Student: The target is a TRASH domain-containing protein from Sulfolobaceae: MQDPVCKMEVENTTPYRINYRGITYYFCSKGCLDEFKKNLTKYVSPADLNKKIDVKIVYCRPCKYMDRALNLARDILSYFEEVNVELVQGDRGILDIYVNDELVFSRYIEKRFPESEEILKSIGQKLQLARQS

The starting antibody Fv, numbered sequentially along each chain, is: VH: EVQLVESGGGLVQPGGSLRLSCAASGYTLSDYRMHWVRQAPGKGLEWVGYNYLSRGSTNYNEKFKGRFTISSDKSKNTAYLQMNSLRAEDTAVYYCSRFDSGTGFDYWGQGTLVTVSS VL: DIQMTQSPSSLSASVGDRVTITCRASQAVSFFFAWYQQKPGKAPKLLIYSADTLQTGVPSRFSGSGSGTDFTLTISSLQPEDFATYYCQERYGTTFTFGQGTKVEIK

A model of the two together, with the target as the first chain:
């Protein structure tokens, strides 16, 4: 593993690490870790970021939407190996789905729950657009 | 531009083994699933399986499980299909193809012929 | 496992004809549905993905439609370069299935 700040080789057992958008970065020291966190755009390659699709599901935990969010995440991961899914607890009836920071579904807006197929379609369309540029 | 070139086909006896190569250029192999698809003479396309190097995942058509192994070498930007215990019915042109999850099999190699005969 | 059945398995047509090829899945499938063209001695070429979307560089005379179990490829006015074999393809999770093919021949 190479520390992206100082370029030193480090072992994957180092306690100084961070995961950013599905990529784990390893550091020789807390100083390099802190520098990376402060200056992400300096050290993270645009090509590495473009290799990943991030899906974020924000779901109301008190509303018992967790099972819906988990089922959706499982369906997404079953169809797309290049996608990472982040589940974020919220409240007040939220069920929002983001693909690369763009909102693709909101229970507040649609006034219903999403079906897996429509979310899978949205992810596929984002992948098509990202690959074409 | 994206190019895929298969090699390693040829004549082999039943029960033999053969390793096919798929050299990729114009993109980084690990960014996409690399599939193998075969076509027996006069027949249709048959999906063999894929490797996705970035995730370390490999999936096979159940028909080939245990006999065929799909792998990749990141440093050579090359995918491999290891075929063991070959049978006459494995005679086919073998293609490699890049799979884009947003579209489909968008780039294919020219194919390499494997003939399994006594 | 999903089985894909194309109809017809072959057809003869003249330049200018409207050609329709159908594909039926053994169970309902997602919109991740594609059509490929293959000429003799050549690798397949992606024509249509997501059931109805043309791949870049594919002529507008090709179109796709369908949902659920039934999908259709249409060539509105057949050209000499369209004589080929056409395959539908579906995916379910991480598994992939092609139809058996439809050969389009000159009449």

All structures and outcomes here are model predictions, untested by experiment.

The first mutant combines heavy T103D, light F31R and light Y49Q. Heavy T103 rests against target Q128, light F31 against L120 and K121, and light Y49 grazes Q128. Upgrade or downgrade?

Tutor: A predicted downgrade, with no reliable placement on the target. Arginine may suit the leucine and lysine poorly, but the swaps cannot be judged separately. The starting design remains the baseline.

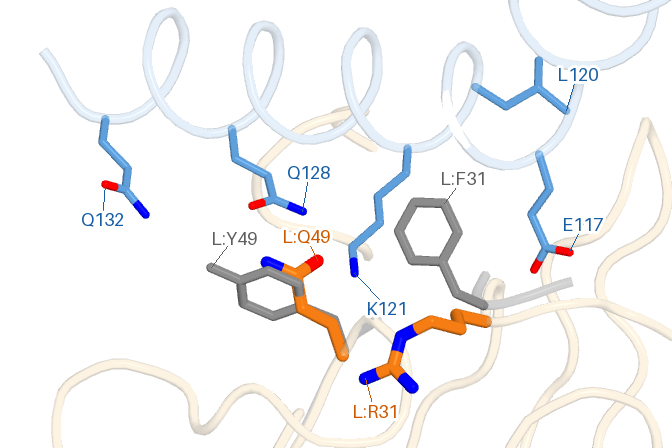
Light F31R and Y49Q laid onto the earlier pose near target L120, K121 and Q128, with old side chains gray, new ones orange and target residues blue. Each close-up shows one of several predicted models, with close polar atoms joined by dashes; the text counts only contacts that most of the models share.

Student: Light V29 has no steady target contact. With V29Y, should we expect improvement?

Tutor: Yes, improvement is expected. The tyrosine nestles against target Y79, E117 and L120, and the light S30 backbone gains a hydrogen bond to E117. The ring probably covers surface that valine cannot reach. This becomes the baseline.

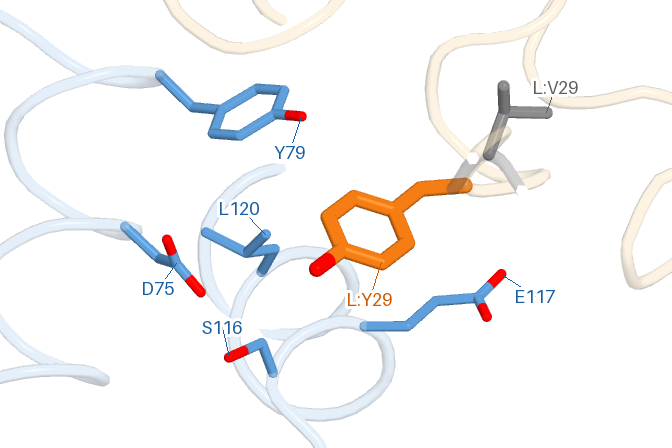
Light V29Y near target Y79, E117 and L120, with the old binder laid onto the new pose.

Student: Heavy S57 hydrogen-bonds to target E81. Does the binder do better with S57L?

Tutor: No, it is predicted to bind worse. Leucine touches E81 but cannot donate that bond, likely leaving the carboxylate less well satisfied. Serine stays.

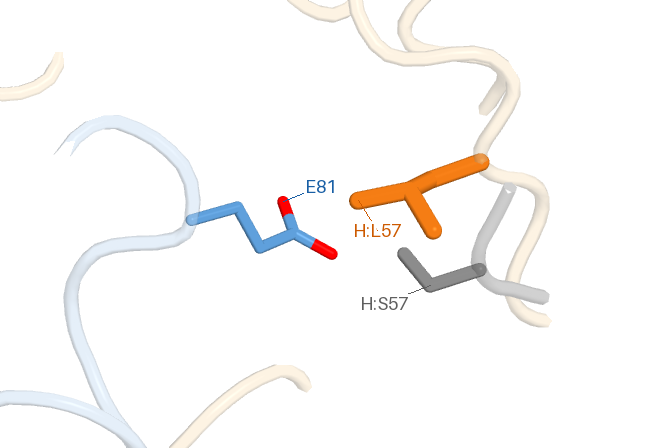
Heavy S57L beside target E81.

Student: Heavy D31 forms a salt bridge with target K51, light Y29 lies against Y79, E117 and L120, and light Y92 brushes Y79. Do heavy D31T, light Y29L and light Y92E together weaken or strengthen the grip?

Tutor: They greatly weaken the predicted grip, and the placement becomes uncertain. Losing the salt bridge, losing the ring at light 29 or adding an acid could each contribute. The baseline stands.

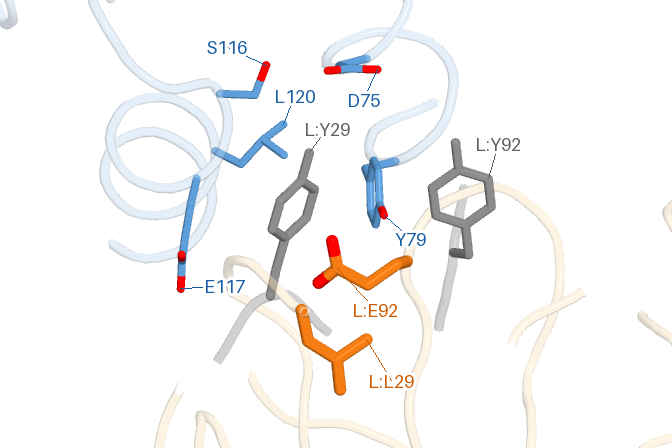
Light Y29L and Y92E laid onto the earlier pose near target Y79, E117 and L120.

Student: Heavy Y52 leans on target E81 and E82. Is Y52F an upgrade or a downgrade?

Tutor: Neither; a predicted sideways move, so the baseline is unchanged. Phenylalanine keeps those contacts, suggesting the ring matters more than its hydroxyl.

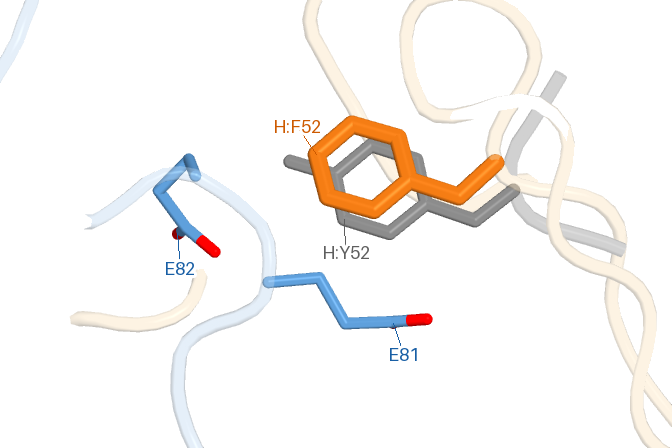
Heavy Y52F beside target E81 and E82.

Student: Back at light Y29, against target Y79, E117 and L120, should we expect Y29G to help?

Tutor: No, expect a steep decline, with no dependable pose. Glycine removes the side chain and may also loosen the loop, which could explain why it fares worse than the original valine. Tyrosine stays.

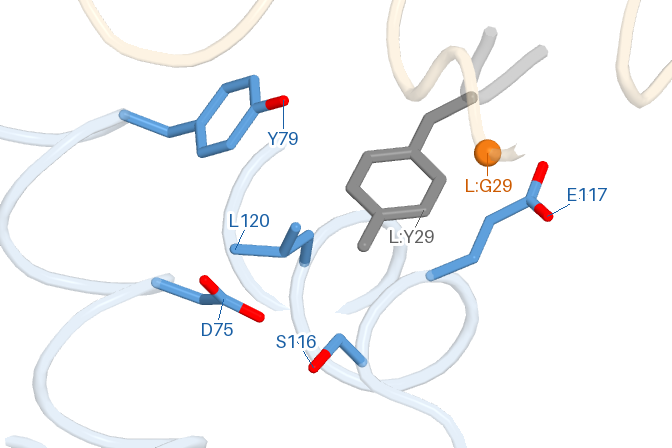
Light Y29G laid onto the earlier pose near target Y79, E117 and L120.

Student: Light Y92 only skims target Y79. Is binding better with Y92K?

Tutor: Yes, predicted binding is better, and this is the new baseline. Lysine also just skims Y79. Light Q27 gains a hydrogen bond to Y79, while heavy D31 loses its salt bridge to K51. These contacts do not clearly explain the gain, though positive charge may suit the target's acidic residues.

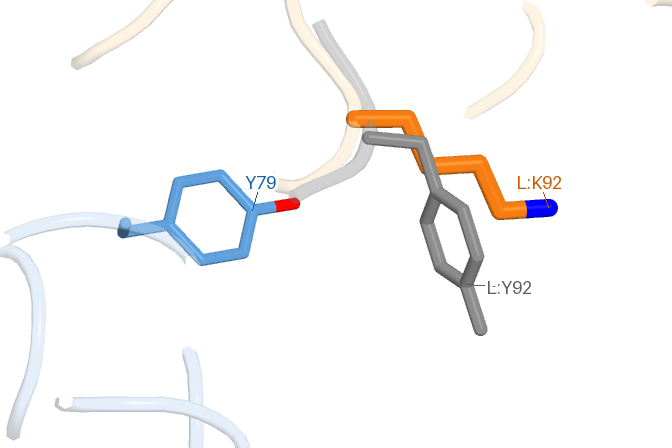
Light Y92K beside target Y79.

Student: Light T94 sits at the fringe of target S78 and E81. Does T94R weaken or strengthen the grip?

Tutor: Neither; the predicted grip is essentially unchanged. Arginine hydrogen-bonds to the target's L77 backbone and lies along E81, but heavy R33 loses its salt bridge to E82, among other rearrangements. Gains and losses seem to cancel, and the baseline holds.

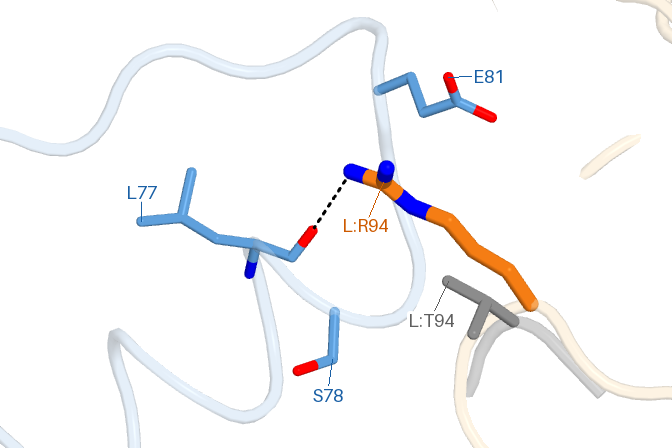
Light T94R near target L77, S78 and E81.

Student: Heavy D31 now lacks a steady target contact. Is D31S an upgrade or a downgrade?

Tutor: A predicted downgrade, even though the serine's backbone hydrogen-bonds to target R131. The contacts do not explain this. Aspartate stays.

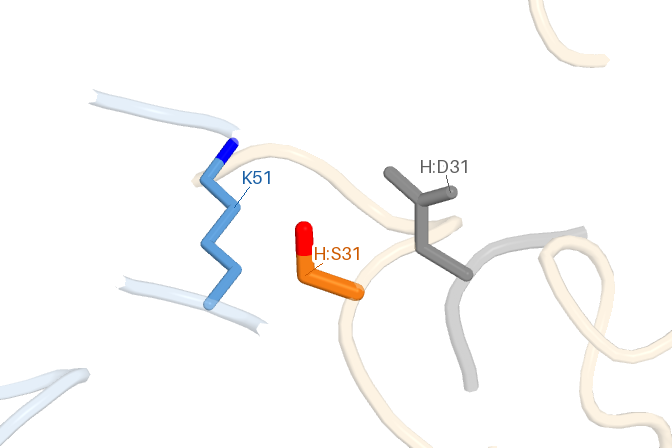
Heavy D31S with target K51.

Student: Heavy R33 forms salt bridges with target E81 and E82 and hydrogen-bonds to the Y79 backbone. Heavy G102 hardly reaches G124 and Q128. Should we expect improvement from R33L with G102L?

Tutor: No, expect a large decline. Heavy L102 meets Q128, but heavy L33 retains only a faint touch on E82. Stripping the glutamates of their positive partner is the likeliest cause, although neither swap is isolated. Both are dropped.

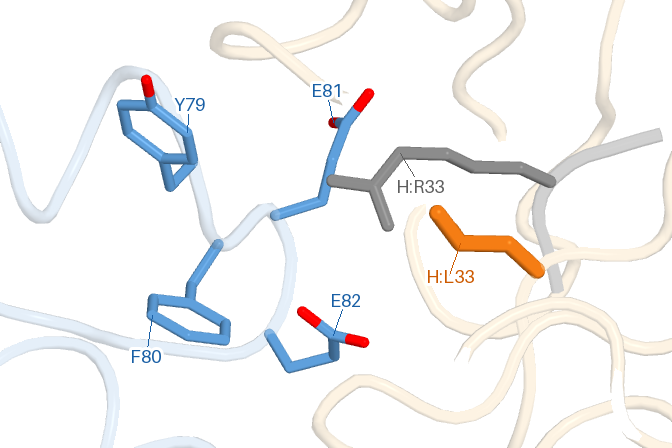
Heavy R33L near target Y79, F80, E81 and E82.

Student: Next come heavy G102Y, light F31L and light T94R. Heavy G102 is marginal at target G124 and Q128, light F31 covers K121, G124 and Q125, and light T94 grazes S78 and E81. Is binding better?

Tutor: Yes, better in the prediction, and all three join the baseline. Heavy Y102 lies over G124, Q125 and Q128. Light L31 sits against E117, L120 and K121, its backbone bonding to E117, and light R94 again reaches L77 and E81. Target G124 has no side chain, so it plausibly leaves room for a ring on the helix. T94R alone was neutral, which points toward the other swaps or the combination.

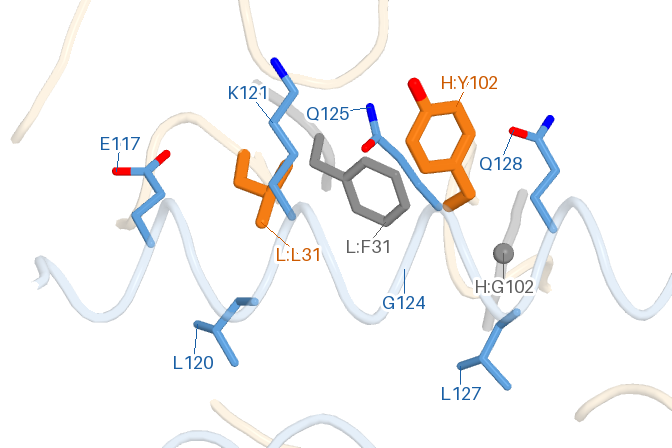
Light F31L and heavy G102Y along target E117, L120, K121, G124, Q125 and Q128.

Student: Heavy Y52, still against target E81 and E82, now hydrogen-bonds to E82 and R131. Heavy F99 has no steady target contact. Do Y52F and F99L together weaken or strengthen the grip?

Tutor: They strengthen the predicted grip and enter the baseline. Heavy F52 keeps its ring contacts without the hydrogen bonds, and heavy L99 stays off the target. Heavy D100 gains a hydrogen bond to Q128, while heavy S101 loses one to E82. Since Y52F was neutral earlier, F99L may be resettling the loop, but the surroundings have changed too, so credit is uncertain.

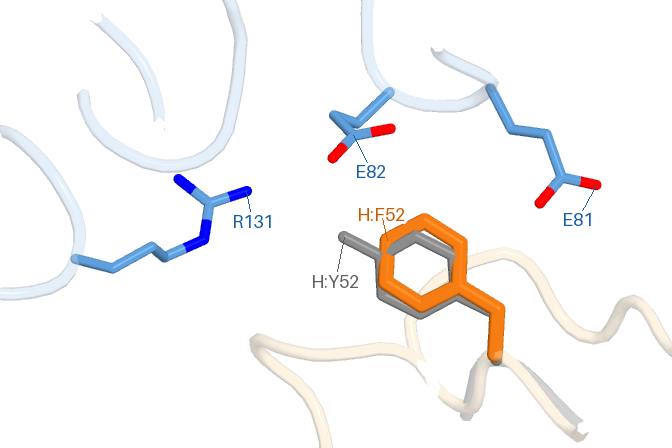
Heavy Y52F near target E81, E82 and R131.

Student: Heavy D31 now touches target R131 and bonds to it through its own backbone. Is D31S an upgrade or a downgrade here?

Tutor: Neither; the prediction moves sideways. The hydrogen bond survives, as a backbone bond needs no particular side chain. Serine helps in neither setting, so the baseline keeps aspartate.

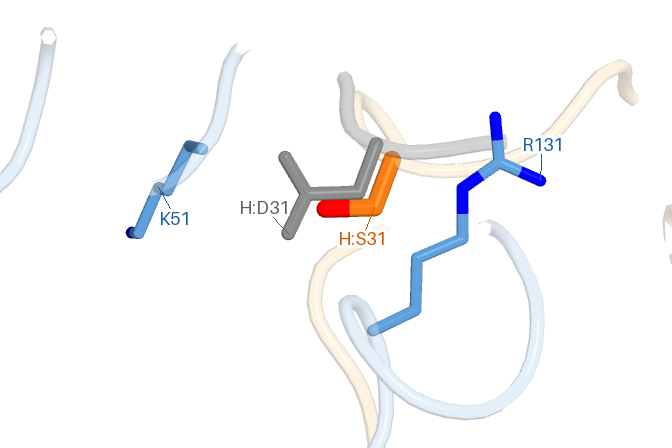
Heavy D31S with target K51 and R131.

Student: Heavy Y102 spans target K121, G124, Q125 and Q128, hydrogen-bonding to Q125. Light F32 presses against Y79, F80 and L120. Should we expect heavy Y102I with light F32Q to improve things?

Tutor: No, expect a sharp decline, with no trustworthy pose. Branched isoleucine probably cannot cover the helix like a flat ring, and polar glutamine seems ill suited to the hydrophobic patch. Either could be responsible, and both rings stay.

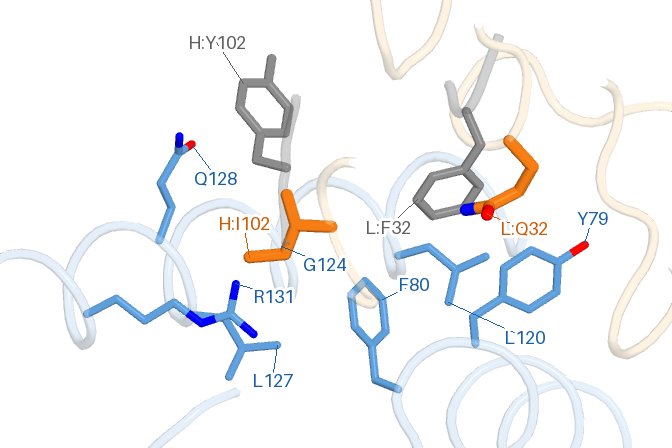
Heavy Y102I and light F32Q near target Y79, F80, L120, G124 and Q128.

Student: Light L31 contacts target E117, L120 and K121, with a backbone hydrogen bond to E117. Is binding better with L31I?

Tutor: No, predicted binding is about the same. Isoleucine preserves all those contacts, so either aliphatic shape appears to fit. The baseline keeps leucine.

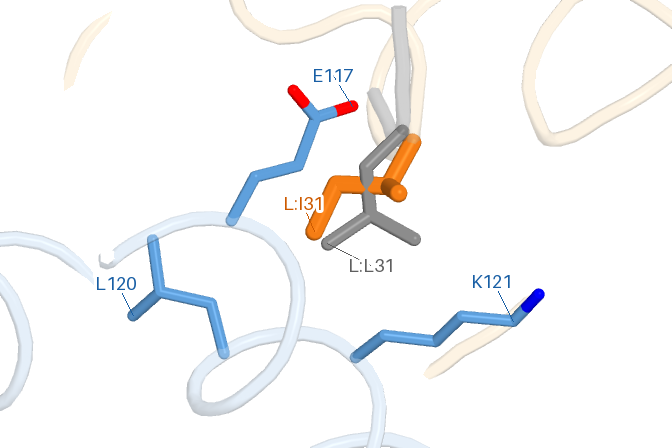
Light L31I beside target E117, L120 and K121.

Student: Light R91 lies against target Y79 and hydrogen-bonds to its backbone. Does R91L weaken or strengthen the grip?

Tutor: It weakens the predicted grip greatly. Leucine only brushes S78 and Y79, the binder shifts, and heavy S101 loses its contacts with G124 and L127. Arginine's reach and hydrogen bond probably hold the binder in register, so it stays.

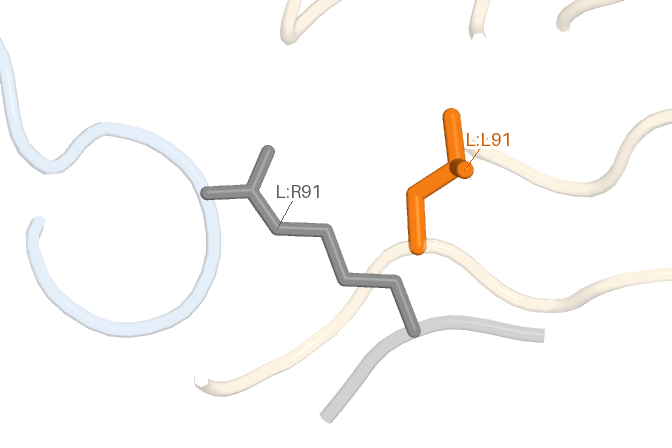
Light R91L, with the old binder laid onto the new pose.

Student: Which design is best overall?

Tutor: The baseline carrying heavy Y52F, F99L and G102Y with light V29Y, F31L, Y92K and T94R. It is predicted to bind far better than the start, with a confidently modelled interface: VH: EVQLVESGGGLVQPGGSLRLSCAASGYTLSDYRMHWVRQAPGKGLEWVGYNFLSRGSTNYNEKFKGRFTISSDKSKNTAYLQMNSLRAEDTAVYYCSRLDSYTGFDYWGQGTLVTVSS VL: DIQMTQSPSSLSASVGDRVTITCRASQAYSLFFAWYQQKPGKAPKLLIYSADTLQTGVPSRFSGSGSGTDFTLTISSLQPEDFATYYCQERKGRTFTFGQGTKVEIK

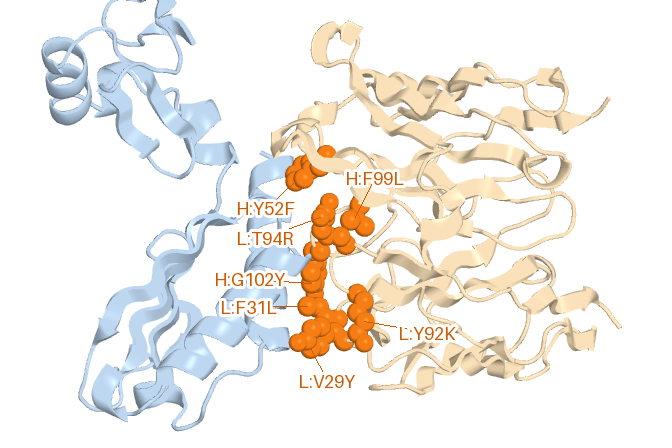
The final complex, with the target pale blue, the binder pale orange and side chains that differ from the start as orange spheres.

Student: What does this target want from a binder?

Tutor: The predictions favor aromatic side chains at light 29 and 32 around target Y79, F80 and L120, with leucine or isoleucine at light 31. They favor arginine at light 91 to reach the Y79 backbone, and a design with tyrosine at heavy 102 lying across the helix at G124, Q125 and Q128.

Around the target's acidic E81 and E82, they favor positive charge and hydrogen-bond donors, notably heavy R33 and S57, beside a ring at heavy 52 that needs no hydroxyl. Lysine at light 92 also helps, for unclear reasons.

Avoid replacing the polar partners at heavy 33, heavy 57 or light 91 with leucine, or giving up the rings at light 29, light 32 or heavy 102, though some of that evidence comes from combined swaps. A new hydrogen bond alone does not guarantee better predicted binding.